# An antibody Fv against a DUF424 family protein

The target, a DUF424 family protein from a Micrarchaeota archaeon: MYINLSVRGEKRIVAACDSELLGQVFEEGGAILDLERHKSFYMGEKADAGKLGNALGKFDSANLVGKKAVGVALERGIAEKEDVKYIKKVPHLQIYRI

The starting Fv: VH: QVQLVQSGAEVKKPGASVKVSCKASGYNFRLYAMQWVRQAPGQGLEWMGEIDIILDLIEYTENFKDRVTMTRDTSTSTVYMELSSLRSEDTAVYYCARDPWEGESEEDRQVWGQGTLVTVSS VL: DIQMTQSPSSLSASVGDRVTITCGASENIYNNLNWYQQKPGKAPKLLIYGADDLEDGVPSRFSGSGSGTDFTLTISSLQPEDFATYYCQNIKNNIKTFGQGTKVEIK

Predicted starting complex, target first:
């Protein structure tokens, strides 16, 4: 998967996307997940589950797309399956911390 | 070390069902999807479906969706594939395979079970 | 489901030959294609992930290229151990179909 760690204002942002999804556009029922237009938000360096898991240890927000990226967050217990949204069976998880 | 160990060979009659197990070890079972692939004698590989362990998302090809059921047991790190209403053309070797991740080491990225021969004969 | 079509279905070549196998997808799959090698009586072995990412421990004579609908596996100098059947696999979405395979025979 790809991971992009960034700071906007004073907020640490973790963005991650499964590699196979990057550059694709998914649309269902008026909702859209545009991973081509938003490619640069997710595209940073290649990462495995361990690297993403370490980044999810400390963050202000996370935006995760795909089974692999979302799976890491669920496995670490920082979100529940019910928090996951789907477009064309692609899971998308957004997490905010204060 | 990452390993997938499948249940032993089976001989079945037409109309019966078969349930093949695939026990995983050496990695975090919940983080990886498991695929099932079969190969009839002298034929190519046929992808049957996939189960994502933590999300519990299951996909089957059209050819199998009415006859196949995939399940998992996280307490034993085991995935099951059950194929019902068996026909002679279902005679094949059935493989489980862990979905690969880029960025892992070679030994961890691609893992296949040893295969399970299912023979369907009258 | 996305259909994957390999060409040729079989070929014979000599040690040292350059071998090229093609795989066509019925729709755009971007770079979402894997290549596998299978020897008789063995489970398949992943050679290339995501069209061109050579697996560690796979000899450098293997390479992959292409994107969209047209993909190529190349063996730059065929070795006796490369006798096998080669498969492409679509990995774009949830339904991950294989090509029909290409049998490589060494003479």
């Amino acid at each position: 998967m790809y991971i992009n760690l960034s700071v906007r204002g004073e907020k640490r942002i973790v963005a991650a996307c499964d590699s196979e999804l990057l550059g694709q556009v998914f649309e269902e029922g008026g909702a859209i997940l545009d991973l081509e237009r938003h490619k640069s938000f997710y595209m940073g360096e290649k990462a495995d589950a361990g690297k993403l898991g370490n980044a999810l240890g400390k963050f202000d927000s996370a935006n995760l797309v795909g089974k692999k990226a979302v799976g890491v967050a669920l496995e670490r217990g920082i979100a529940e399956k019910e928090d996951v949204k789907y477009i064309k069976k692609v899971p998308h998880l957004q997490i905010y911390r204060i | 070390q990452v390993q997938l160990v499948q249940s032993g060979a089976e001989v079945k009659k037409p109309g019966a069902s078969v349930k093949v197990s695939c026990k995983a070890s050496g990695y975090n079972f919940r983080l990886y999807a498991m695929q099932w692939v079969r190969q009839a004698p002298g034929q190519g590989l046929e992808w049957m479906g996939e189960i994502d362990i933590i999300l519990d998302l299951i996909e089957y090809t059209e050819n199998f969706k009415d006859r196949v059921t995939m399940t998992r047991d996280t307490s034993t790190s085991t995935v099951y594939m059950e194929l019902s209403s068996l026909r002679s053309e279902d005679t094949a070797v059935y493989y489980c395979a862990r979905d690969p991740w880029e960025g892992e080491s070679e030994e961890d990225r691609q893992v296949w079970g040893q295969g399970t021969l299912v023979t369907v004969s009258s | 489901d996305i259909q994957m079509t390999q060409s040729p279905s079989s070929l014979s070549a000599s040690v040292g030959d350059r071998v090229t196998i093609t795989c066509g997808a019925s729709e755009n799959i971007y770079n979402n294609l894997n290549w596998y090698q299978q020897k008789p009586g063995k489970a398949p072995k992943l050679l290339i992930y995501g069209a061109d990412d050579l697996e560690d421990g796979v000899p450098s004579r293997f390479s992959g290229s292409g994107s969209g609908t047209d993909f190529t596996l190349t063996i730059s100098s065929l070795q006796p151990e490369d006798f096998a059947t080669y498969y492409c696999q679509n990995i774009k979405n949830n339904i991950k179909t294989f090509g029909q395979g290409t049998k490589v025979e060494i003479k």

The site centers on a helical stretch of the target carrying Lys67, Lys68, Val72, Leu74 and Glu75. Around it lie strand residues Met1, Lys46, Tyr86 and Pro91, loop residues Asp48 and Lys89, and the segment from Ser19 to Gln24.

Antibody residues are marked HC (heavy chain) or LC (light chain) and numbered sequentially along each chain; unmarked residues belong to the target. Each variant is built on, and compared with, the best design so far, called the baseline. Every structure and every gain, loss or neutral effect described here is computed rather than measured.

## The Gln24 loop and the surface facing CDR-H3

LC Tyr30→Leu, in CDR-L1, is predicted to strengthen binding. The tyrosine rests against Gln24, whereas leucine lies against Gly23. Glycine leaves its backbone exposed, which may suit a compact aliphatic neighbor. Elsewhere, HC Ile54 gains a backbone hydrogen bond to Lys81. This variant becomes the baseline.

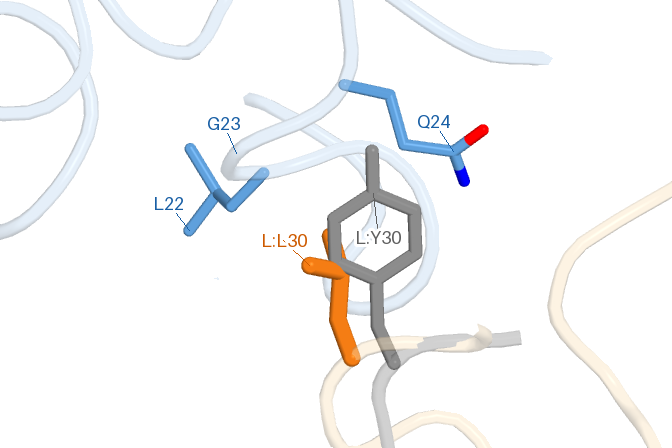
LC Tyr30→Leu, with the old side chain in gray, the new one in orange, and target Leu22, Gly23 and Gln24 in blue. Here and below, any dashes link polar atoms that lie close in one sampled model; the text follows the consensus of the predictions, so the two can differ.

HC Ile54→Trp + HC Trp101→Ala + HC Ser105→His is expected to be a far weaker binder. In the baseline, HC Ile54 of CDR-H2 fits against Leu74 and Glu75, and HC Trp101 of CDR-H3 covers Met1, Asp48, Ala49, Lys68 and Val72. HC Ser105 makes no lasting contact. The variant cannot be placed reliably on the target. Crowding at the helix and loss of the broad indole surface are both plausible causes.

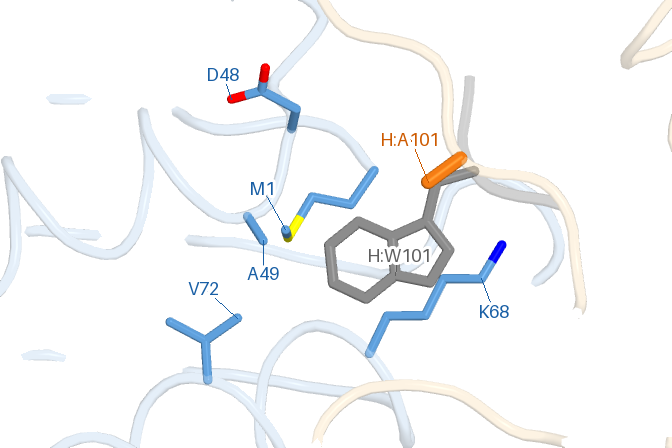
HC Trp101→Ala, laid onto the baseline pose, with target Met1, Asp48, Ala49, Lys68 and Val72.

With HC Glu102→Thr, in CDR-H3, predicted binding is reduced. Glutamate hydrogen-bonds to Ser19 and lies along Lys46, forming a salt bridge with it. Threonine keeps none of these contacts, probably because it lacks both the reach and the charge.

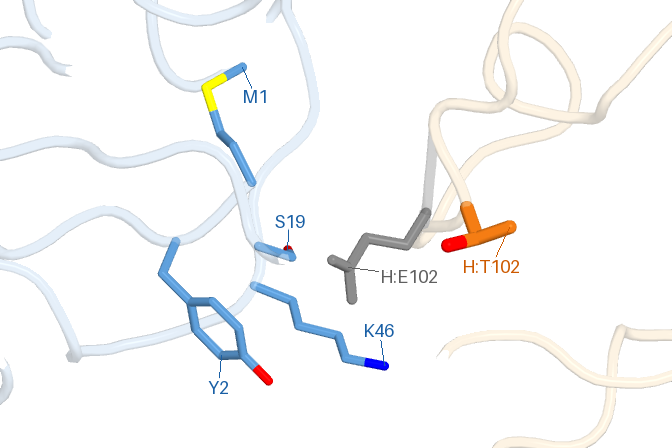
HC Glu102→Thr beside target Met1, Tyr2, Ser19 and Lys46.

## The lysines and the light-chain edge

HC Asp52→Phe, in CDR-H2, leaves predicted binding essentially unchanged. Either side chain leans on Lys67, whose long hydrocarbon stem can accommodate a ring. HC Ile54 picks up Gly71 while HC Leu55 loses Lys67, shifts that may offset each other. The baseline keeps the aspartate.

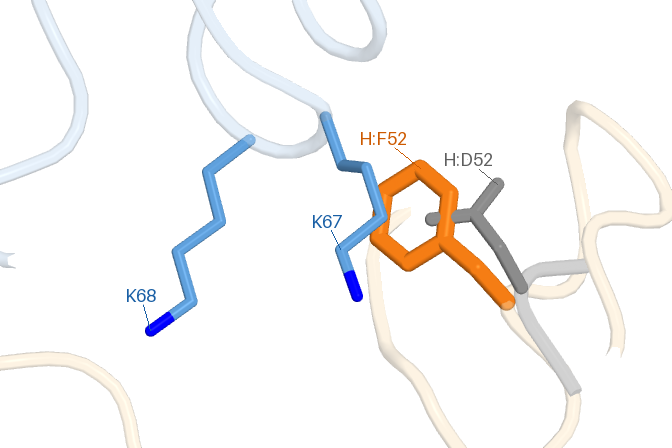
HC Asp52→Phe beside target Lys67 and Lys68.

HC Asp99→Gly + LC Asp53→Leu is predicted to weaken binding greatly. Each change removes a salt bridge: HC Asp99 in CDR-H3 pairs with Lys68, and LC Asp53 in CDR-L2 with Lys46. No dependable model of the complex emerges. Lost charge pairing is a likely cause, although glycine may also loosen CDR-H3.

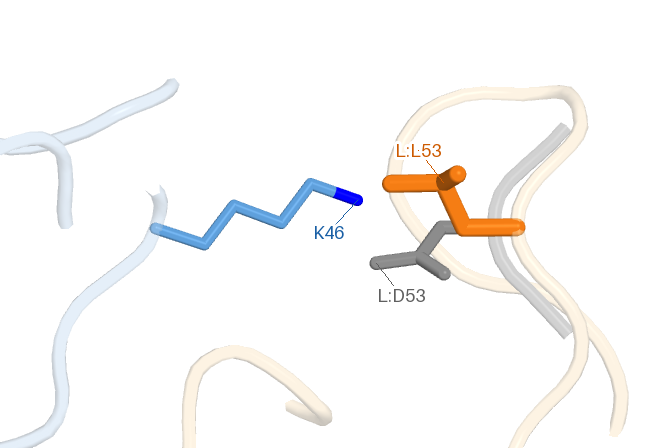
LC Asp53→Leu, laid onto the baseline pose, with target Lys46.

For LC Leu30→Ile + LC Lys92→Phe, predicted binding is about the same. Isoleucine still meets Gly23, and the phenylalanine in CDR-L3 preserves both the packing and the backbone hydrogen bond with Gln24, interactions that need no charge. HC Glu59 also settles against Lys89. Neither change is carried forward.

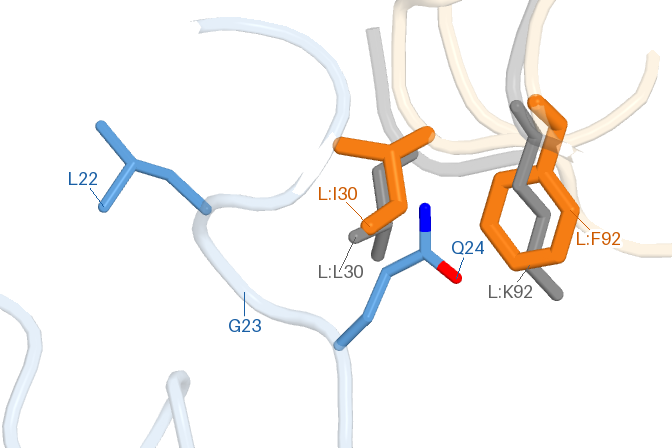
LC Leu30→Ile + LC Lys92→Phe beside target Leu22, Gly23 and Gln24.

HC Glu59→Thr, in CDR-H2, is expected to hurt. The salt bridge to Lys89 disappears, and threonine finds no stable partner. A short, neutral side chain seems a poor substitute for a carboxylate that reaches this loop lysine.

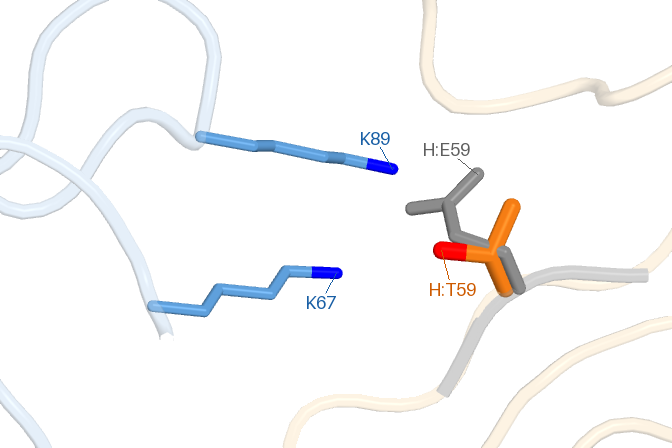
HC Glu59→Thr beside target Lys67 and Lys89.

## The helix face and the Ser19–Glu20 patch

With HC Arg30→Tyr + HC Leu55→Phe, predicted binding is sharply reduced. HC Arg30, in CDR-H1, lies against Glu75 and forms a salt bridge with it, while tyrosine does neither. Phenylalanine retains the leucine's contacts with Lys67, Leu74 and Pro91 and adds Val70 and Gly71. However, HC Leu57 loses Lys67 and Tyr86, and HC Asp99 comes close to the like-charged Glu20. The added packing apparently cannot cover these costs.

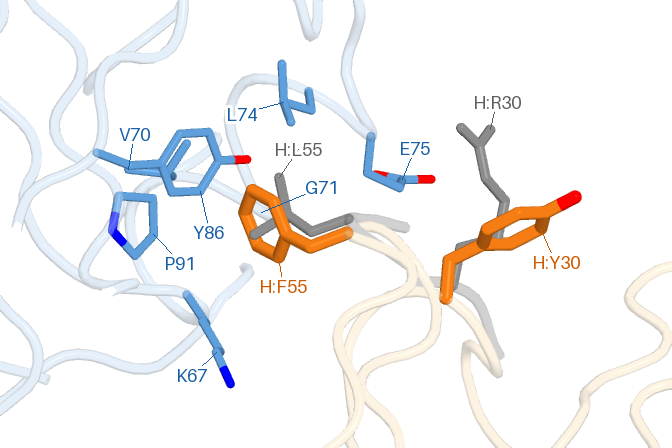
HC Arg30→Tyr + HC Leu55→Phe with target Lys67, Val70, Gly71, Leu74, Glu75, Tyr86 and Pro91.

HC Arg30→Tyr + HC Glu102→Gln is expected to be a much weaker binder. Tyrosine only grazes Glu75. Glutamine keeps the hydrogen bond to Ser19 but lets go of Lys46, and the antibody shifts on the target. Since glutamine is nearly the shape of glutamate, holding Lys46 probably requires the charge, though the overall loss cannot be divided between the changes.

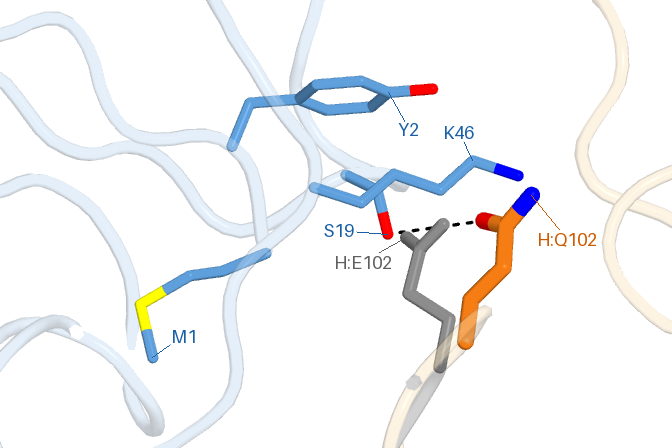
HC Glu102→Gln beside target Met1, Tyr2, Ser19 and Lys46.

HC Leu57→Arg + LC Leu30→Asp + LC Asn32→Arg is expected to hurt severely. In the baseline, HC Leu57 touches Lys67 and Tyr86, LC Leu30 touches Gly23, and LC Asn32 hydrogen-bonds to the backbone of Glu20. The variant's placement is too uncertain to reveal new contacts. An arginine near Lys67 could be repelled, and the light-chain charges may fit poorly so close to the target's backbone.

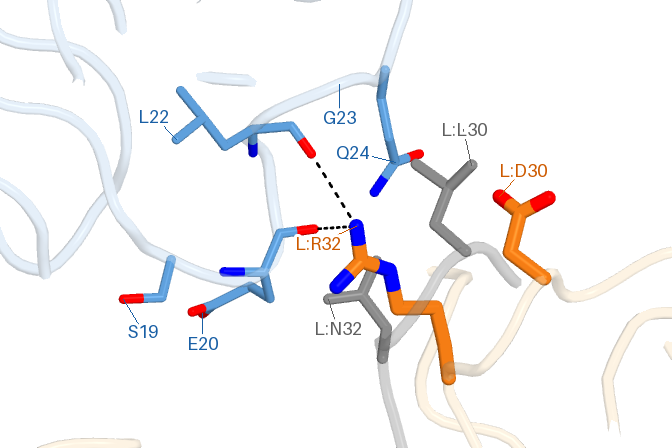
LC Leu30→Asp + LC Asn32→Arg with target Ser19, Glu20, Leu22, Gly23 and Gln24.

HC Leu55→Ala is predicted to weaken binding drastically. Leucine sits among Leu74, Pro91 and Lys67, and with alanine the antibody has no well-defined position on the target. A methyl group is presumably too small to fill this largely hydrophobic patch, which suggests that the leucine is an anchor.

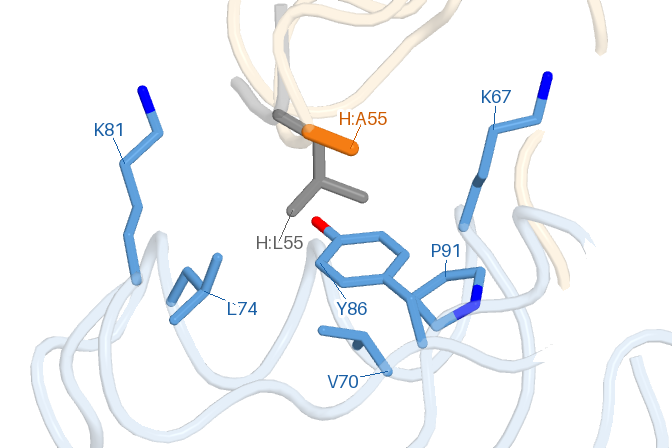
HC Leu55→Ala, laid onto the baseline pose, with target Lys67, Val70, Leu74, Lys81, Tyr86 and Pro91.

## Around Lys67, Lys68 and Lys46

With HC Trp101→Asp + LC Asn94→Asp, predicted binding is improved. HC Asp101 gives up the tryptophan's contacts with Met1 and Val72 but stays against Asp48 and Lys68, adding a salt bridge to Lys68 and a hydrogen bond to the Ala49 backbone. In CDR-L3, LC Asn94 merely brushes Lys67 and Lys89, whereas aspartate forms a salt bridge with Lys67. Pairing these adjacent lysines with acids plausibly explains the gain, but neither change is tested alone. Both enter the baseline.

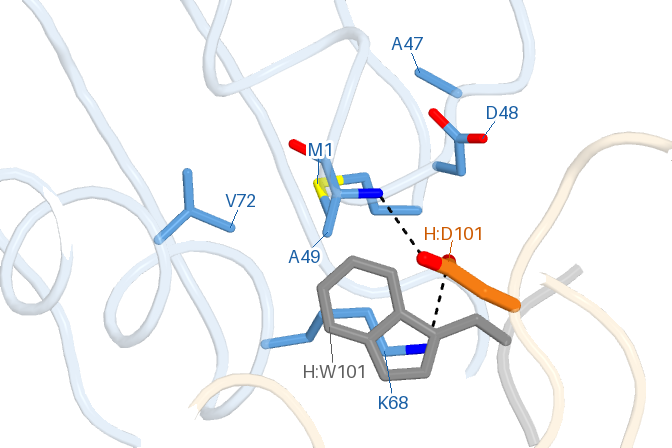
HC Trp101→Asp beside target Met1, Asp48, Ala49, Lys68 and Val72.

HC Asp52→Phe + HC Pro100→Lys + HC Arg109→Leu is expected to be a stronger binder. The phenylalanine now spans Lys67 and Lys68. In CDR-H3, HC Lys100 loses the proline's backbone hydrogen bond to Lys68 and scarcely reaches that residue, while HC position 109 has no persistent target contact before or after. HC Glu102 gains a salt bridge to Lys46 relative to this baseline, and HC Leu55 loses Pro91. Phenylalanine alone is neutral in the earlier setting, so the gain may reflect its new surroundings or the accompanying changes. All three are carried forward.

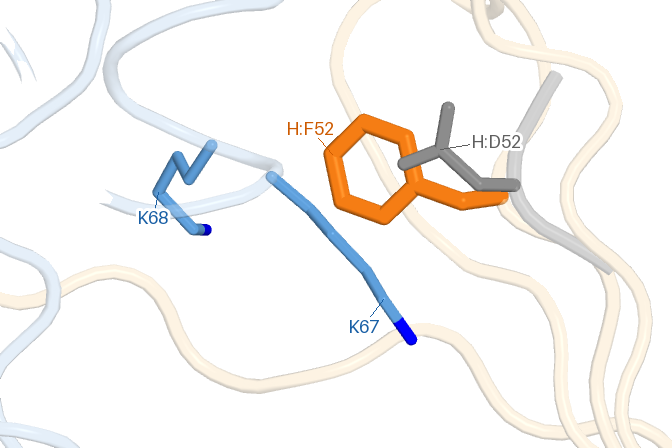
HC Asp52→Phe with target Lys67 and Lys68.

HC Leu109→Gly + LC Asp94→Ile is predicted to weaken binding. Isoleucine trades the salt bridge with Lys67 for packing against Lys89, probably an unfavorable exchange. HC position 109 remains out of contact, so any effect of glycine there would be indirect, perhaps through loop flexibility.

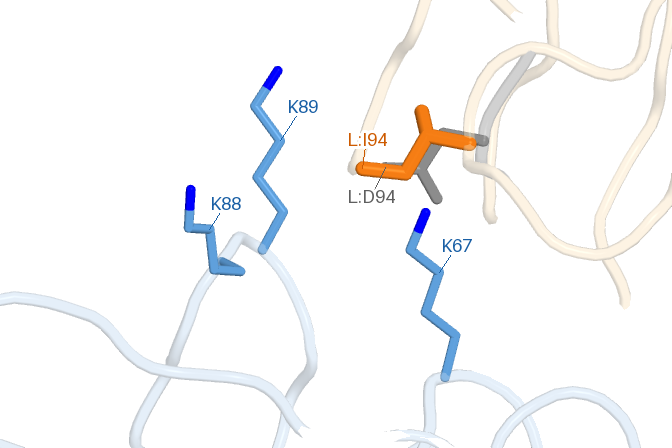
LC Asp94→Ile beside target Lys67, Lys88 and Lys89.

HC Leu57→Met + HC Asp101→Arg + LC Leu30→Tyr is expected to hurt. Methionine reaches beyond Lys67 to Tyr86 and Lys89, and the restored tyrosine meets Gln24 instead of Gly23, undoing an earlier gain. Arginine touches Lys68 and hydrogen-bonds to its backbone, but the salt bridge and the bond to Ala49 are gone. HC Arg30 also parts from Glu75. Placing a positive charge beside Lys68 likely contributes to the decline.

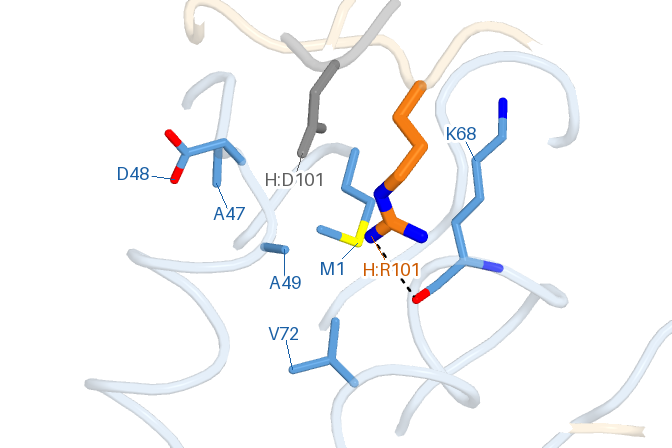
HC Asp101→Arg beside target Met1, Asp48, Ala49, Lys68 and Val72.

For HC Arg30→Tyr + HC Phe52→Gln + HC Glu102→Phe, predicted binding is greatly reduced. Tyrosine forfeits the salt bridge to Glu75, and glutamine touches Lys67 but not Lys68. HC Phe102 spreads over Met1, Tyr2, Ser19 and Lys46, yet lacks the glutamate's salt bridge to Lys46 and its hydrogen bonds to Ser19 and the Met1 backbone. Nonpolar contact seems unable to replace these polar links, and the baseline stands.

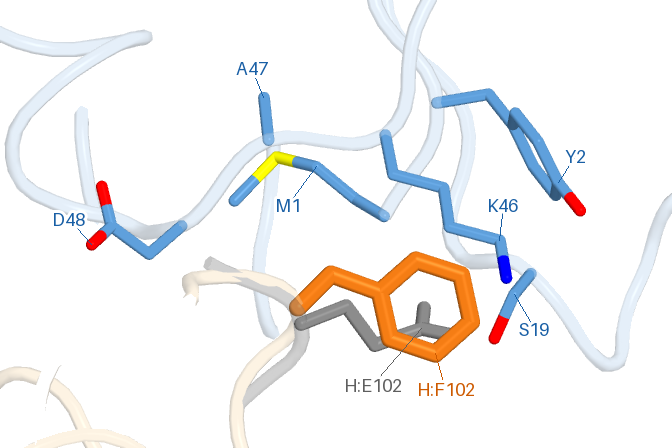
HC Glu102→Phe beside target Met1, Tyr2, Ser19 and Lys46.

## The whole interface

The best design combines HC Asp52→Phe + HC Pro100→Lys + HC Trp101→Asp + HC Arg109→Leu + LC Tyr30→Leu + LC Asn94→Asp. It is expected to be a far stronger binder than the starting Fv, and its interface is modelled with confidence.

Its sequence: VH: QVQLVQSGAEVKKPGASVKVSCKASGYNFRLYAMQWVRQAPGQGLEWMGEIFIILDLIEYTENFKDRVTMTRDTSTSTVYMELSSLRSEDTAVYYCARDKDEGESEEDLQVWGQGTLVTVSS VL: DIQMTQSPSSLSASVGDRVTITCGASENILNNLNWYQQKPGKAPKLLIYGADDLEDGVPSRFSGSGSGTDFTLTISSLQPEDFATYYCQNIKNDIKTFGQGTKVEIK

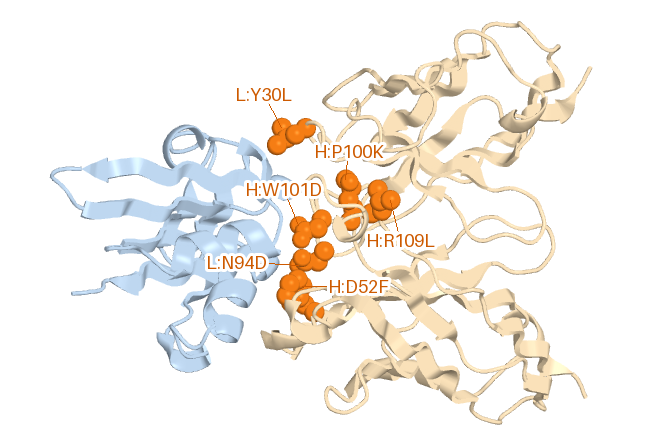
The final complex, with the target in pale blue, the antibody in pale orange, and side chains that differ from the start as orange spheres.

The predictions favor acidic side chains facing the target's lysines: HC Glu102 and LC Asp53 at Lys46, HC Glu59 at Lys89, LC Asp94 at Lys67, and HC Asp101 at Lys68. The evidence is clearest for the glutamates, each of which is tested alone. Glu75 appears to prefer the positive HC Arg30, although that residue is replaced only alongside other changes.

They also favor hydrophobic packing by CDR-H2 against the helix, centered on HC Leu55 and flanked by HC Ile54 and HC Leu57, with room for phenylalanine at HC position 52. Beside Gly23, LC position 30 is well served by leucine or isoleucine.

The changes to avoid are trimming HC Leu55 to alanine, neutralizing or reversing the acids that pair with lysines, and giving up a salt bridge for a bulky ring merely because it touches more of the target.